Designing an antibody against streptococcal ribonuclease P

The binder, an antibody Fv, covers a surface of Streptococcus ribonuclease P built mostly from loops, edged by helix and strand, and rich in charged and polar side chains. All structures and outcomes here come from computation, with the interfaces scored and never tested by experiment.

Target: MKEIKDYLAYQGEQYRNPEKAGAEKDKMLDLRQKGQEARKTFTHLAECFQARHSDWNLHPTSQWMNQAQRLRPHFWGYLQREGHVTEPMMALRLYGNQNNWGISIEVSFVERKKDETTLSKQAKVLDVPVVEGIYYWVQKNDESYRV

Starting design: VH: EVQLQESGPSLVKPSQTLSLTCSVTGDSNDDYDWSWIRKFPGNKLEYMGYIDESGYTYYHPSLKSRISITRDTSKNQYYLQLNSVTTEDTATYYCASETLMVWGAGTTVTVSS VL: DIVLTQSPATLSVTPGDSVSLSCRASQSVSTSLHWYQQKSHESPRLLIKYADELESGIPSRFSGSGSGTDFTLSINSVETEDFGMYFCQQVKTLPETFGGGTKLEIK

Computed backbone of the complex, before any changes:
């Protein structure tokens, strides 16, 4: 878990290919190592969780940076029941900041295939009743709370 | 070729909520981050925040008590909501993608009684 | 927030002149700085990305240089379509910030 905290200290910063970073080459190499270690740690946690749900498949976990090379402030991993690609998934998510971060498990809408049947099935996540032991989690800005 | 177009009211009264839509057309990937940026009278630009492909949002610290950025990926639309506006929120509002390095045409919003 | 200071605020030149526009950051942004041109009633047009990378379709008379805190946009032999506003943007650290702009106008 130290790897996660160390990475989150740099959330939102832009990474540059070390060979293009000039005087900041060593800093970029360090950021890359931190990003890779944080993702590896999160992936291990997701694999441990998946092992307790043997008929669910873990999709590749999120990269530590986005396509504009900005360090992501979070990680996620989707779990999908084998053969059920159009149904809601479980999502393991890590979010927060260096001093206050956490991991949640959510029922998630999957947007991989978008046709009439997939959208209808995915909307079923809104039909899940709130029962004892299940609650909604809300994140607004950097603040999170149970509803 | 991706194109961005902002839409919404041109006039909003103080204390009301400003709501804008960014419509994305062309070849767009669900994996992009989409940002809102505004330009005040006098040419000052302010980065407001973004929403990413997972639904995570970042907001400028000065705005985060009253801003909301949301999306509807089935419509390729991204939304800005700014609560409790004042005349200081009068600006031209742009949506943009850092990945594609493209900006919308902008929509001017005046906050006035 | 990282403050970007652009100078001069206004630059009056004759077509054919060569000019340099300055952008200075309050702390290092490495090379994560972009340059835009904006004309009245238009969206910003990307000219230079990452301090010195010329955007596809932009004339080669535009160039960028610098790293860290001091950046320069250069226009070699200004043409009449080059008049307008120029902004720098840092994308190193959130929130991203913009300079106050330099107006390039005909003398």
């Amino acid at each position: 878990m130290k790897e996660i905290k160390d990475y989150l200290a740099y959330q939102g910063e832009q990474y540059r290919n070390p060979e293009k970073a000039g005087a900041e080459k060593d800093k970029m190499l360090d950021l890359r190592q931190k990003g890779q270690e944080a993702r590896k740690t999160f992936t291990h946690l997701a694999e441990c969780f998946q092992a307790r749900h043997s008929d669910w498949n873990l999709h590749p976990t999120s990269q530590w940076m986005n396509q504009a090379q900005r360090l992501r402030p979070h990680f996620w991993g989707y779990l999908q029941r084998e053969g059920h690609v159009t149904e809601p998934m479980m999502a393991l998510r890590l979010y927060g900041n260096q001093n206050n971060w956490g991991i949640s498990i959510e029922v998630s809408f999957v947007e991989r295939k978008k046709d009439e049947t997939t959208l209808s099935k995915q909307a079923k996540v809104l039909d899940v009743p709130v029962v004892e032991g299940i609650y909604y989690w809300v994140q607004k800005n950097d603040e999170s709370y149970r509803v | 070729e991706v194109q961005l177009q902002e839409s919404g009211p041109s006039l909003v009264k103080p204390s009301q909520t400003l709501s804008l839509t960014c419509s994305v057309t062309g070849d767009s990937n669900d994996d992009y981050d989409w940002s809102w940026i505004r330009k005040f009278p006098g040419n000052k630009l302010e980065y407001m925040g973004y929403i990413d492909e997972s639904g995570y949002t970042y907001y400028h610290p000065s705005l985060k008590s009253r801003i909301s950025i949301t999306r509807d990926t089935s419509k390729n639309q991204y939304y800005l909501q700014l609560n409790s506006v004042t005349t200081e929120d009068t600006a031209t509002y742009y949506c943009a993608s850092e990945t594609l390095m493209v900006w919308g045409a902008g929509t001017t919003v005046t906050v006035s009684s | 927030d990282i403050v970007l200071t652009q100078s001069p605020a206004t630059l009056s030149v004759t077509p054919g002149d060569s000019v340099s526009l300055s952008c200075r950051a309050s702390q290092s942004v490495s090379t994560s700085l972009h340059w835009y041109q904006q004309k009245s009633h238009e969206s910003p047009r990307l000219l230079i990305k990452y301090a010195d990378e010329l955007e596809s379709g932009i004339p080669s008379r535009f160039s960028g240089s610098g790293s860290g805190t001091d950046f320069t946009l250069s226009i070699n032999s200004v043409e009449t379509e080059d008049f307008g506003m120029y902004f720098c943007q840092q994308v190193k650290t959130l929130p991203e910030t913009f300079g106050g702009g330099t107006k390039l106008e005909i003398k």

Numbering is sequential along each chain. Each step is compared with the best design so far, and only superior variants are carried forward.

Problem. In CDR-H2, heavy-chain Y50 grazes target P73, while D52 forms a salt bridge with target R72 and a hydrogen bond with H74. What do Y50Q and D52N do together?

Solution. The variant is far inferior by the score and has no reliable pose. Losing the charge that faces R72 may be responsible, but the ring at position 50 is gone too.

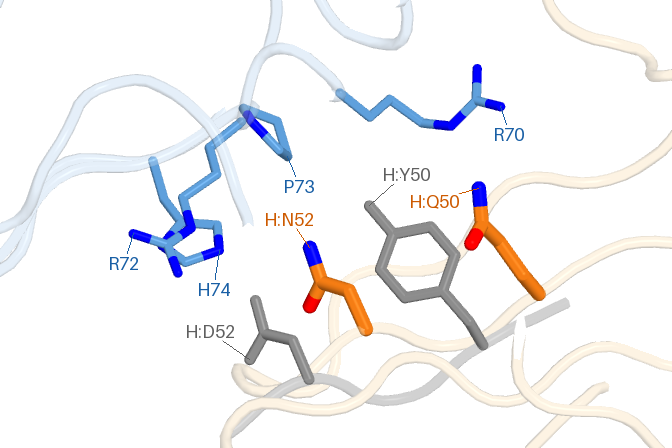
Heavy-chain Y50Q and D52N near target R70, R72, P73 and H74, with old side chains gray, new ones orange and target residues blue. In every panel, a dashed line is a polar contact in that particular model; the text follows the consensus of the predictions, so the two can differ.

Problem. Can heavy-chain D52H alone maintain those links to target R72 and H74?

Solution. By the score it is far inferior, and its placement is uncertain. Histidine is bulkier and lacks the negative charge, so it probably suits the arginine poorly.

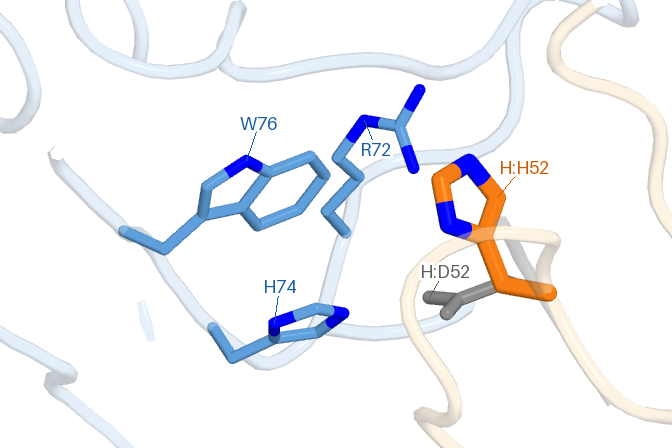
Heavy-chain D52H, overlaid on the earlier pose, with target R72, H74 and W76.

Problem. Light-chain T93, in CDR-L3, only brushes target G12 and R70. What follows from T93Y?

Solution. This substitution is superior and is kept. The tyrosine packs against target E13, and neighboring light-chain K92 gains a salt bridge to that residue, although L94 leaves target G12. The larger ring likely reaches surface that threonine cannot.

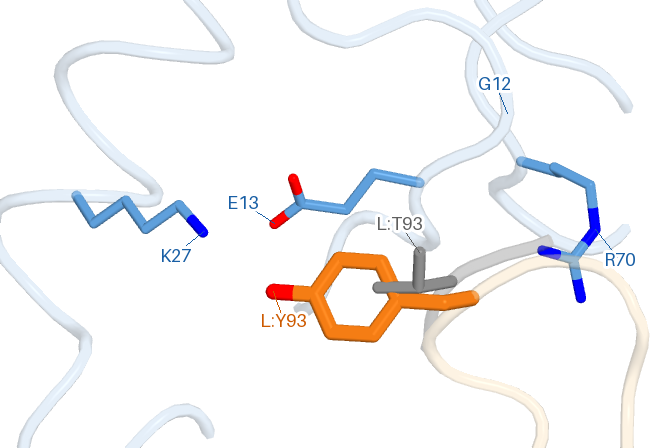
Light-chain T93Y with target G12, E13, K27 and R70.

Problem. Heavy-chain D52 still hydrogen-bonds to target H74. How does D52G fare?

Solution. It proves far inferior, with no dependable pose. Glycine removes the side chain altogether, suggesting that histidine's bulk was not the whole difficulty.

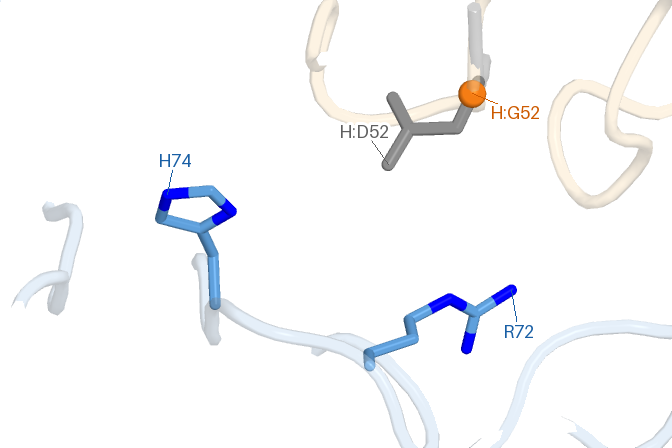
Heavy-chain D52G with target R72 and H74.

Problem. Heavy-chain D33, in CDR-H1, packs against target N66 and hydrogen-bonds to it, while Y59 in CDR-H2 skims target D142. What comes of D33V with Y59R?

Solution. The pair is superior by the score and is carried forward. The valine lies against target N66, Q67 and A68, and the arginine forms a salt bridge with D142. The pose shifts, bringing heavy-chain Y50 onto target R70 and costing heavy-chain D52 its bond to H74. Either the nonpolar packing or the new charge pair could explain the gain.

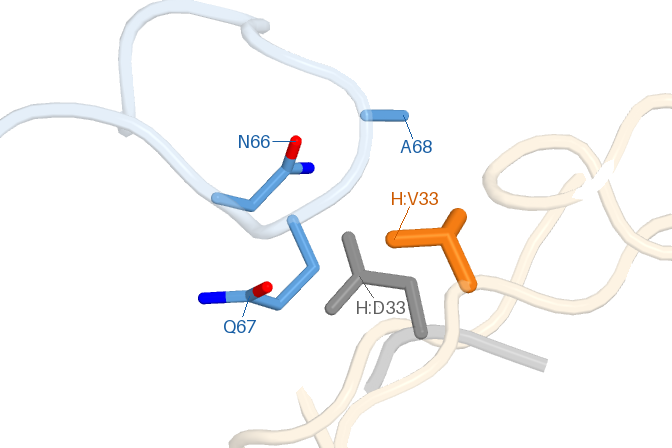
Heavy-chain D33V with target N66, Q67 and A68.

Problem. Heavy-chain Y50 now rests on target R70, and light-chain E53, in CDR-L2, pairs with target R16. What if they become Y50D and E53P?

Solution. The result is far inferior, and no clear pose emerges. A packing ring and a salt bridge are removed together, and proline may strain the loop, so the cause cannot be singled out.

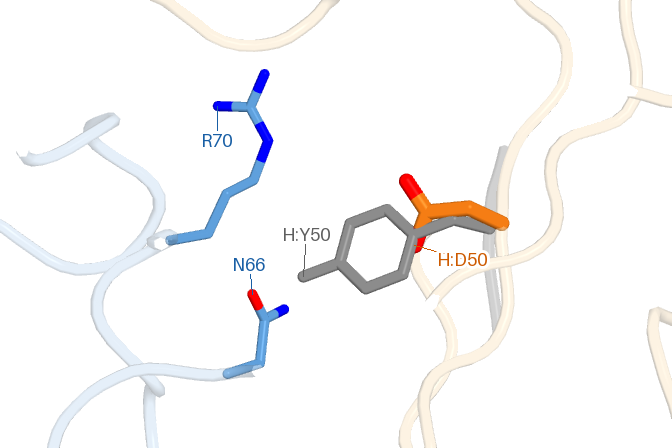
Heavy-chain Y50D, overlaid on the earlier pose, with target N66 and R70.

Problem. Heavy-chain E53 packs on target N66 and Q67, bonds to the Q67 backbone and forms a salt bridge with R72. Light-chain T31, in CDR-L1, hydrogen-bonds to target R16. What about heavy-chain E53L with light-chain T31E?

Solution. Together they are far inferior, leaving the pose unresolved. Leucine can make neither of the glutamate's polar links, a plausible cause, though T31E may contribute.

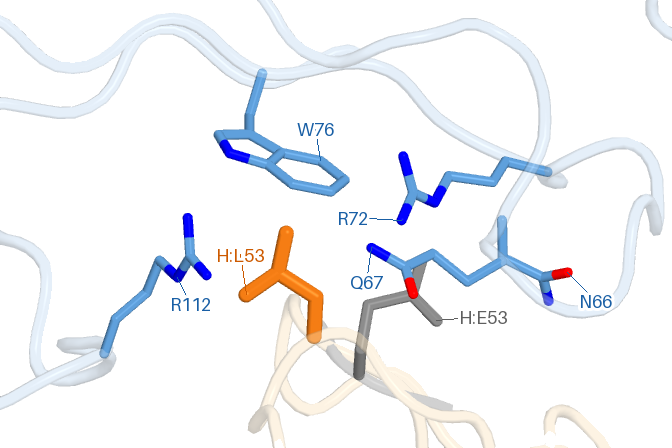
Heavy-chain E53L with target N66, Q67, R72, W76 and R112.

Problem. Heavy-chain D30 pairs with target R112, and heavy-chain T57 has no lasting contact. Where do D30Y and T57R lead?

Solution. The score is essentially unchanged. The tyrosine finds no steady partner, while the arginine bridges to target D142. One salt bridge may simply offset the other.

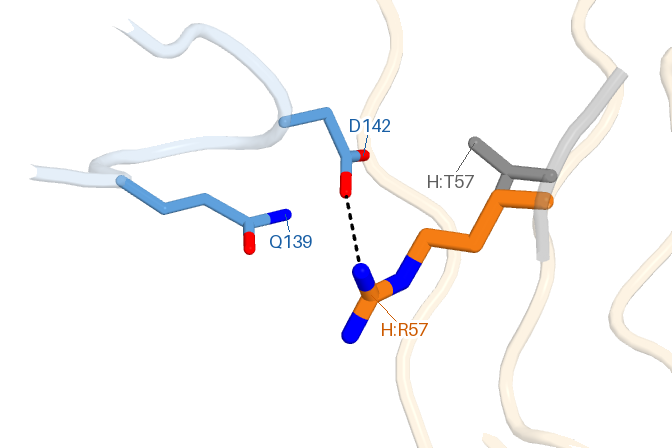
Heavy-chain T57R with target Q139 and D142.

Problem. Light-chain S30 lies against target E24. Light-chain V91 packs on target Q14 and bonds to R70 through its backbone. What is the effect of S30G with V91K?

Solution. This variant is superior and becomes the best design so far. The glycine hardly touches E24, but light-chain T31 gains a backbone bond to it and K92 a salt bridge. The new lysine keeps the backbone bond to R70 despite sitting near its like charge, and links elsewhere to target R112, R16 and Q14 disappear. A better fit around E24 may be the reason, though neither substitution is tested alone.

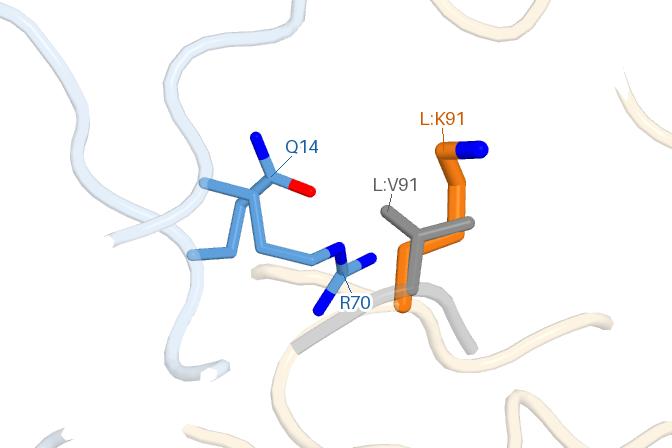
Light-chain V91K with target Q14 and R70.

Problem. Heavy-chain D31 makes faint contact with target Q67, as light-chain G30 does with E24. How do D31L and G30K compare?

Solution. They are inferior by the score. The leucine has no stable contact, and the lysine packs on E24 without a salt bridge. Light-chain T31 loses its backbone bond to E24, perhaps because the lysine crowds it.

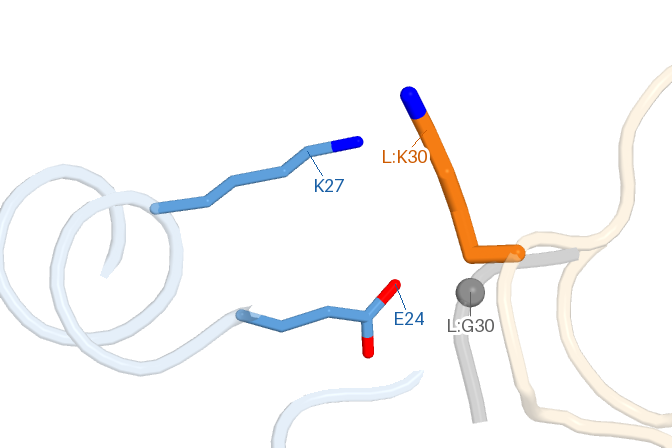
Light-chain G30K with target E24 and K27.

Problem. Heavy-chain V33 sits against target Q67 and A68. What happens with V33R?

Solution. Arginine is far inferior and yields no trustworthy pose. A long, positive side chain probably fits badly here, close to target R70.

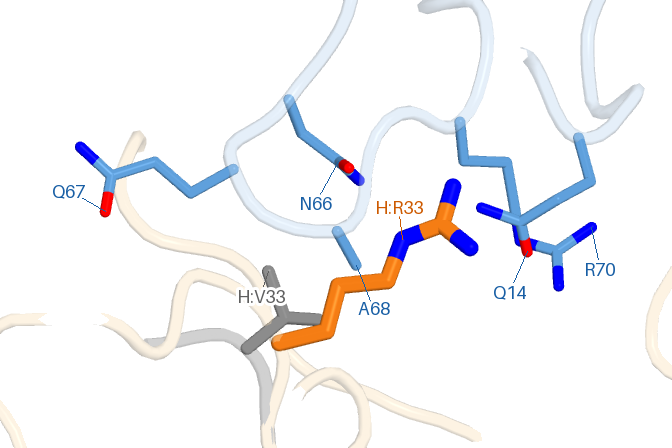
Heavy-chain V33R, overlaid on the earlier pose, with target Q14, N66, Q67, A68 and R70.

Problem. Heavy-chain D52 now packs on target N66 and pairs with R72. What does D52N do by itself?

Solution. Once more the variant is far inferior, without a settled pose. Asparagine nearly matches aspartate in shape, which points to the negative charge as the essential feature.

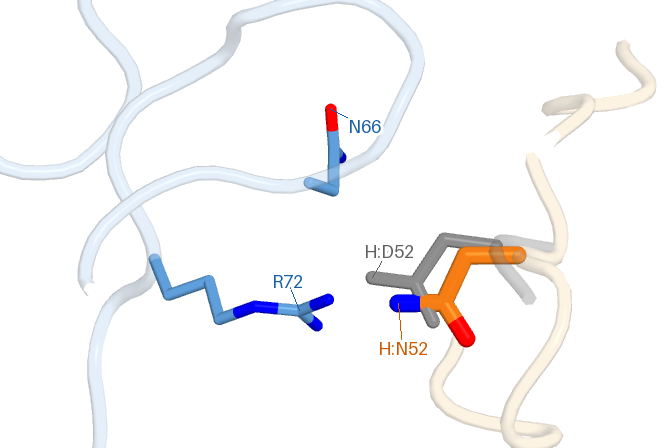
Heavy-chain D52N, overlaid on the earlier pose, with target N66 and R72.

Problem. Heavy-chain D31 grazes target Q67, while heavy-chain E53 engages N66, Q67 and R72. What results from D31Y with E53Q?

Solution. The score marks this pair inferior. The tyrosine still only grazes Q67, and the glutamine retains just the packing on Q67. The lost salt bridge and backbone bond are the likelier cause.

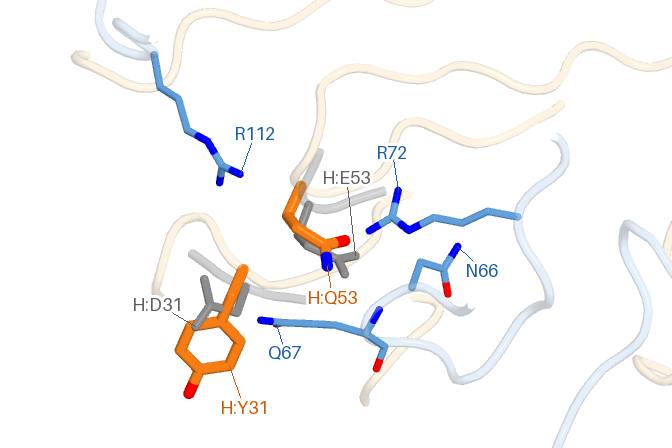
Heavy-chain E53Q and D31Y with target N66, Q67, R72 and R112.

Problem. With heavy-chain Y50 on target R70 and heavy-chain E53 in that same network, how do Y50I and E53N perform?

Solution. They are far inferior. The isoleucine leaves R70 and merely brushes N66, and the shorter asparagine makes only a hydrogen bond to R72. Both losses probably matter.

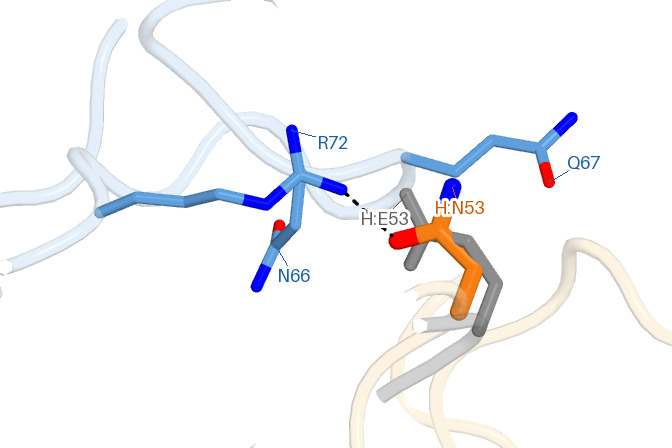
Heavy-chain E53N with target N66, Q67 and R72.

Problem. Light-chain Y50 packs on target R16, and light-chain L94 on G12 and R70. What do Y50L and L94I bring?

Solution. The design is inferior by the score. Both new residues keep those partners, but light-chain E53 loses its salt bridge to R16, even as T31 gains a hydrogen bond there. The aromatic ring may help position that arginine.

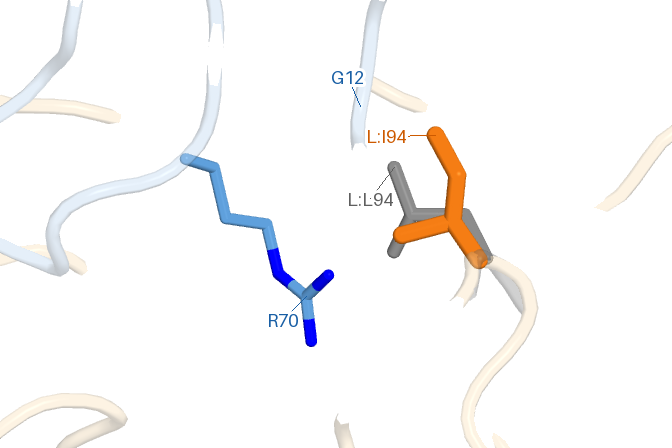
Light-chain L94I with target G12 and R70.

Problem. Light-chain K92 bonds backbone to backbone with target Q14, pairs with E24 and lies near the like charge of K27. How does K92H fare?

Solution. It comes out about level. Histidine keeps the Q14 backbone bond and adds hydrogen bonds, including to target E13 and K27, but the E24 salt bridge and light-chain T31's backbone bond to E24 vanish. Gains and losses appear to cancel.

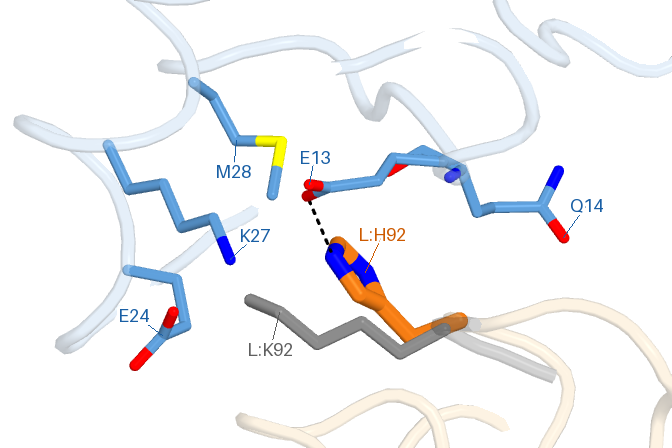
Light-chain K92H with target E13, Q14, E24, K27 and M28.

Problem. Light-chain T31 hydrogen-bonds to target E24, and light-chain Y50 rests on R16. What about T31D with Y50W?

Solution. The score barely moves. The aspartate trades E24 for a salt bridge with R16, and the tryptophan covers both Q14 and R16. This seems an equally good arrangement.

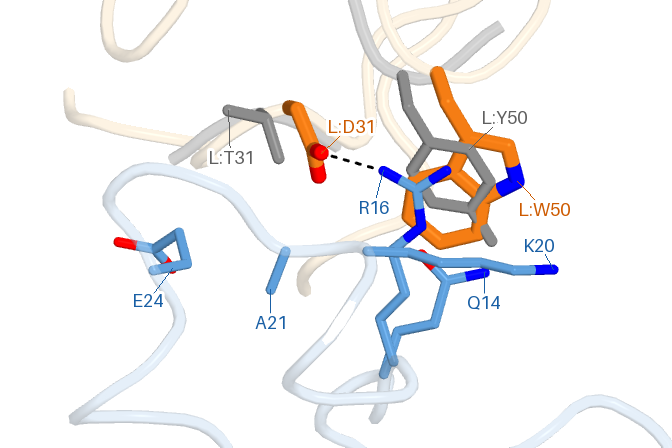
Light-chain T31D and Y50W with target Q14, R16, K20, A21 and E24.

The best design overall carries heavy-chain D33V and Y59R with light-chain S30G, V91K and T93Y. It is far superior to the start by the score, and its interface is confidently predicted.

Final design: VH: EVQLQESGPSLVKPSQTLSLTCSVTGDSNDDYVWSWIRKFPGNKLEYMGYIDESGYTYRHPSLKSRISITRDTSKNQYYLQLNSVTTEDTATYYCASETLMVWGAGTTVTVSS VL: DIVLTQSPATLSVTPGDSVSLSCRASQSVGTSLHWYQQKSHESPRLLIKYADELESGIPSRFSGSGSGTDFTLSINSVETEDFGMYFCQQKKYLPETFGGGTKLEIK

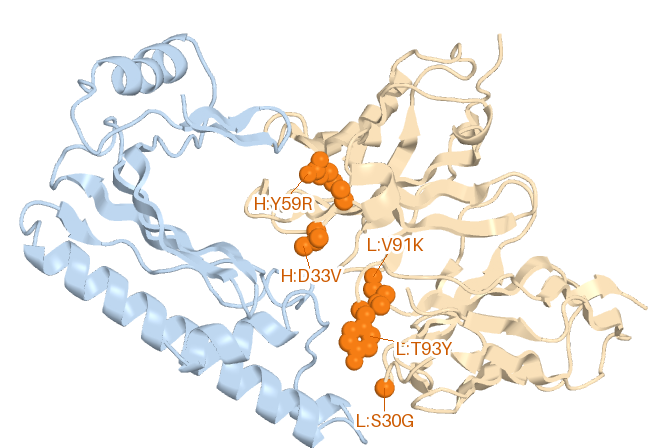
The final complex, with the target pale blue, the binder pale orange and the changed side chains as orange spheres.

What does this target want? The predictions favor acids facing its arginines: above all heavy-chain D52, joined by E53, at target R72, with light-chain E96 at R70 and E53 at R16. They favor tyrosine at light-chain 93 against target E13. Evidence from paired substitutions also supports aromatic rings at position 50 of both chains, against R70 and R16, a compact valine at heavy-chain 33 against Q67 and A68, arginine at heavy-chain 59 for D142, and glycine at light-chain 30 beside E24, which arrived with lysine at 91. Light-chain 31 and 92 tolerate some alternative polar residues. The changes to avoid are neutralizing the acids at R72, putting arginine at heavy-chain 33, and replacing either ring at position 50 with a nonaromatic side chain.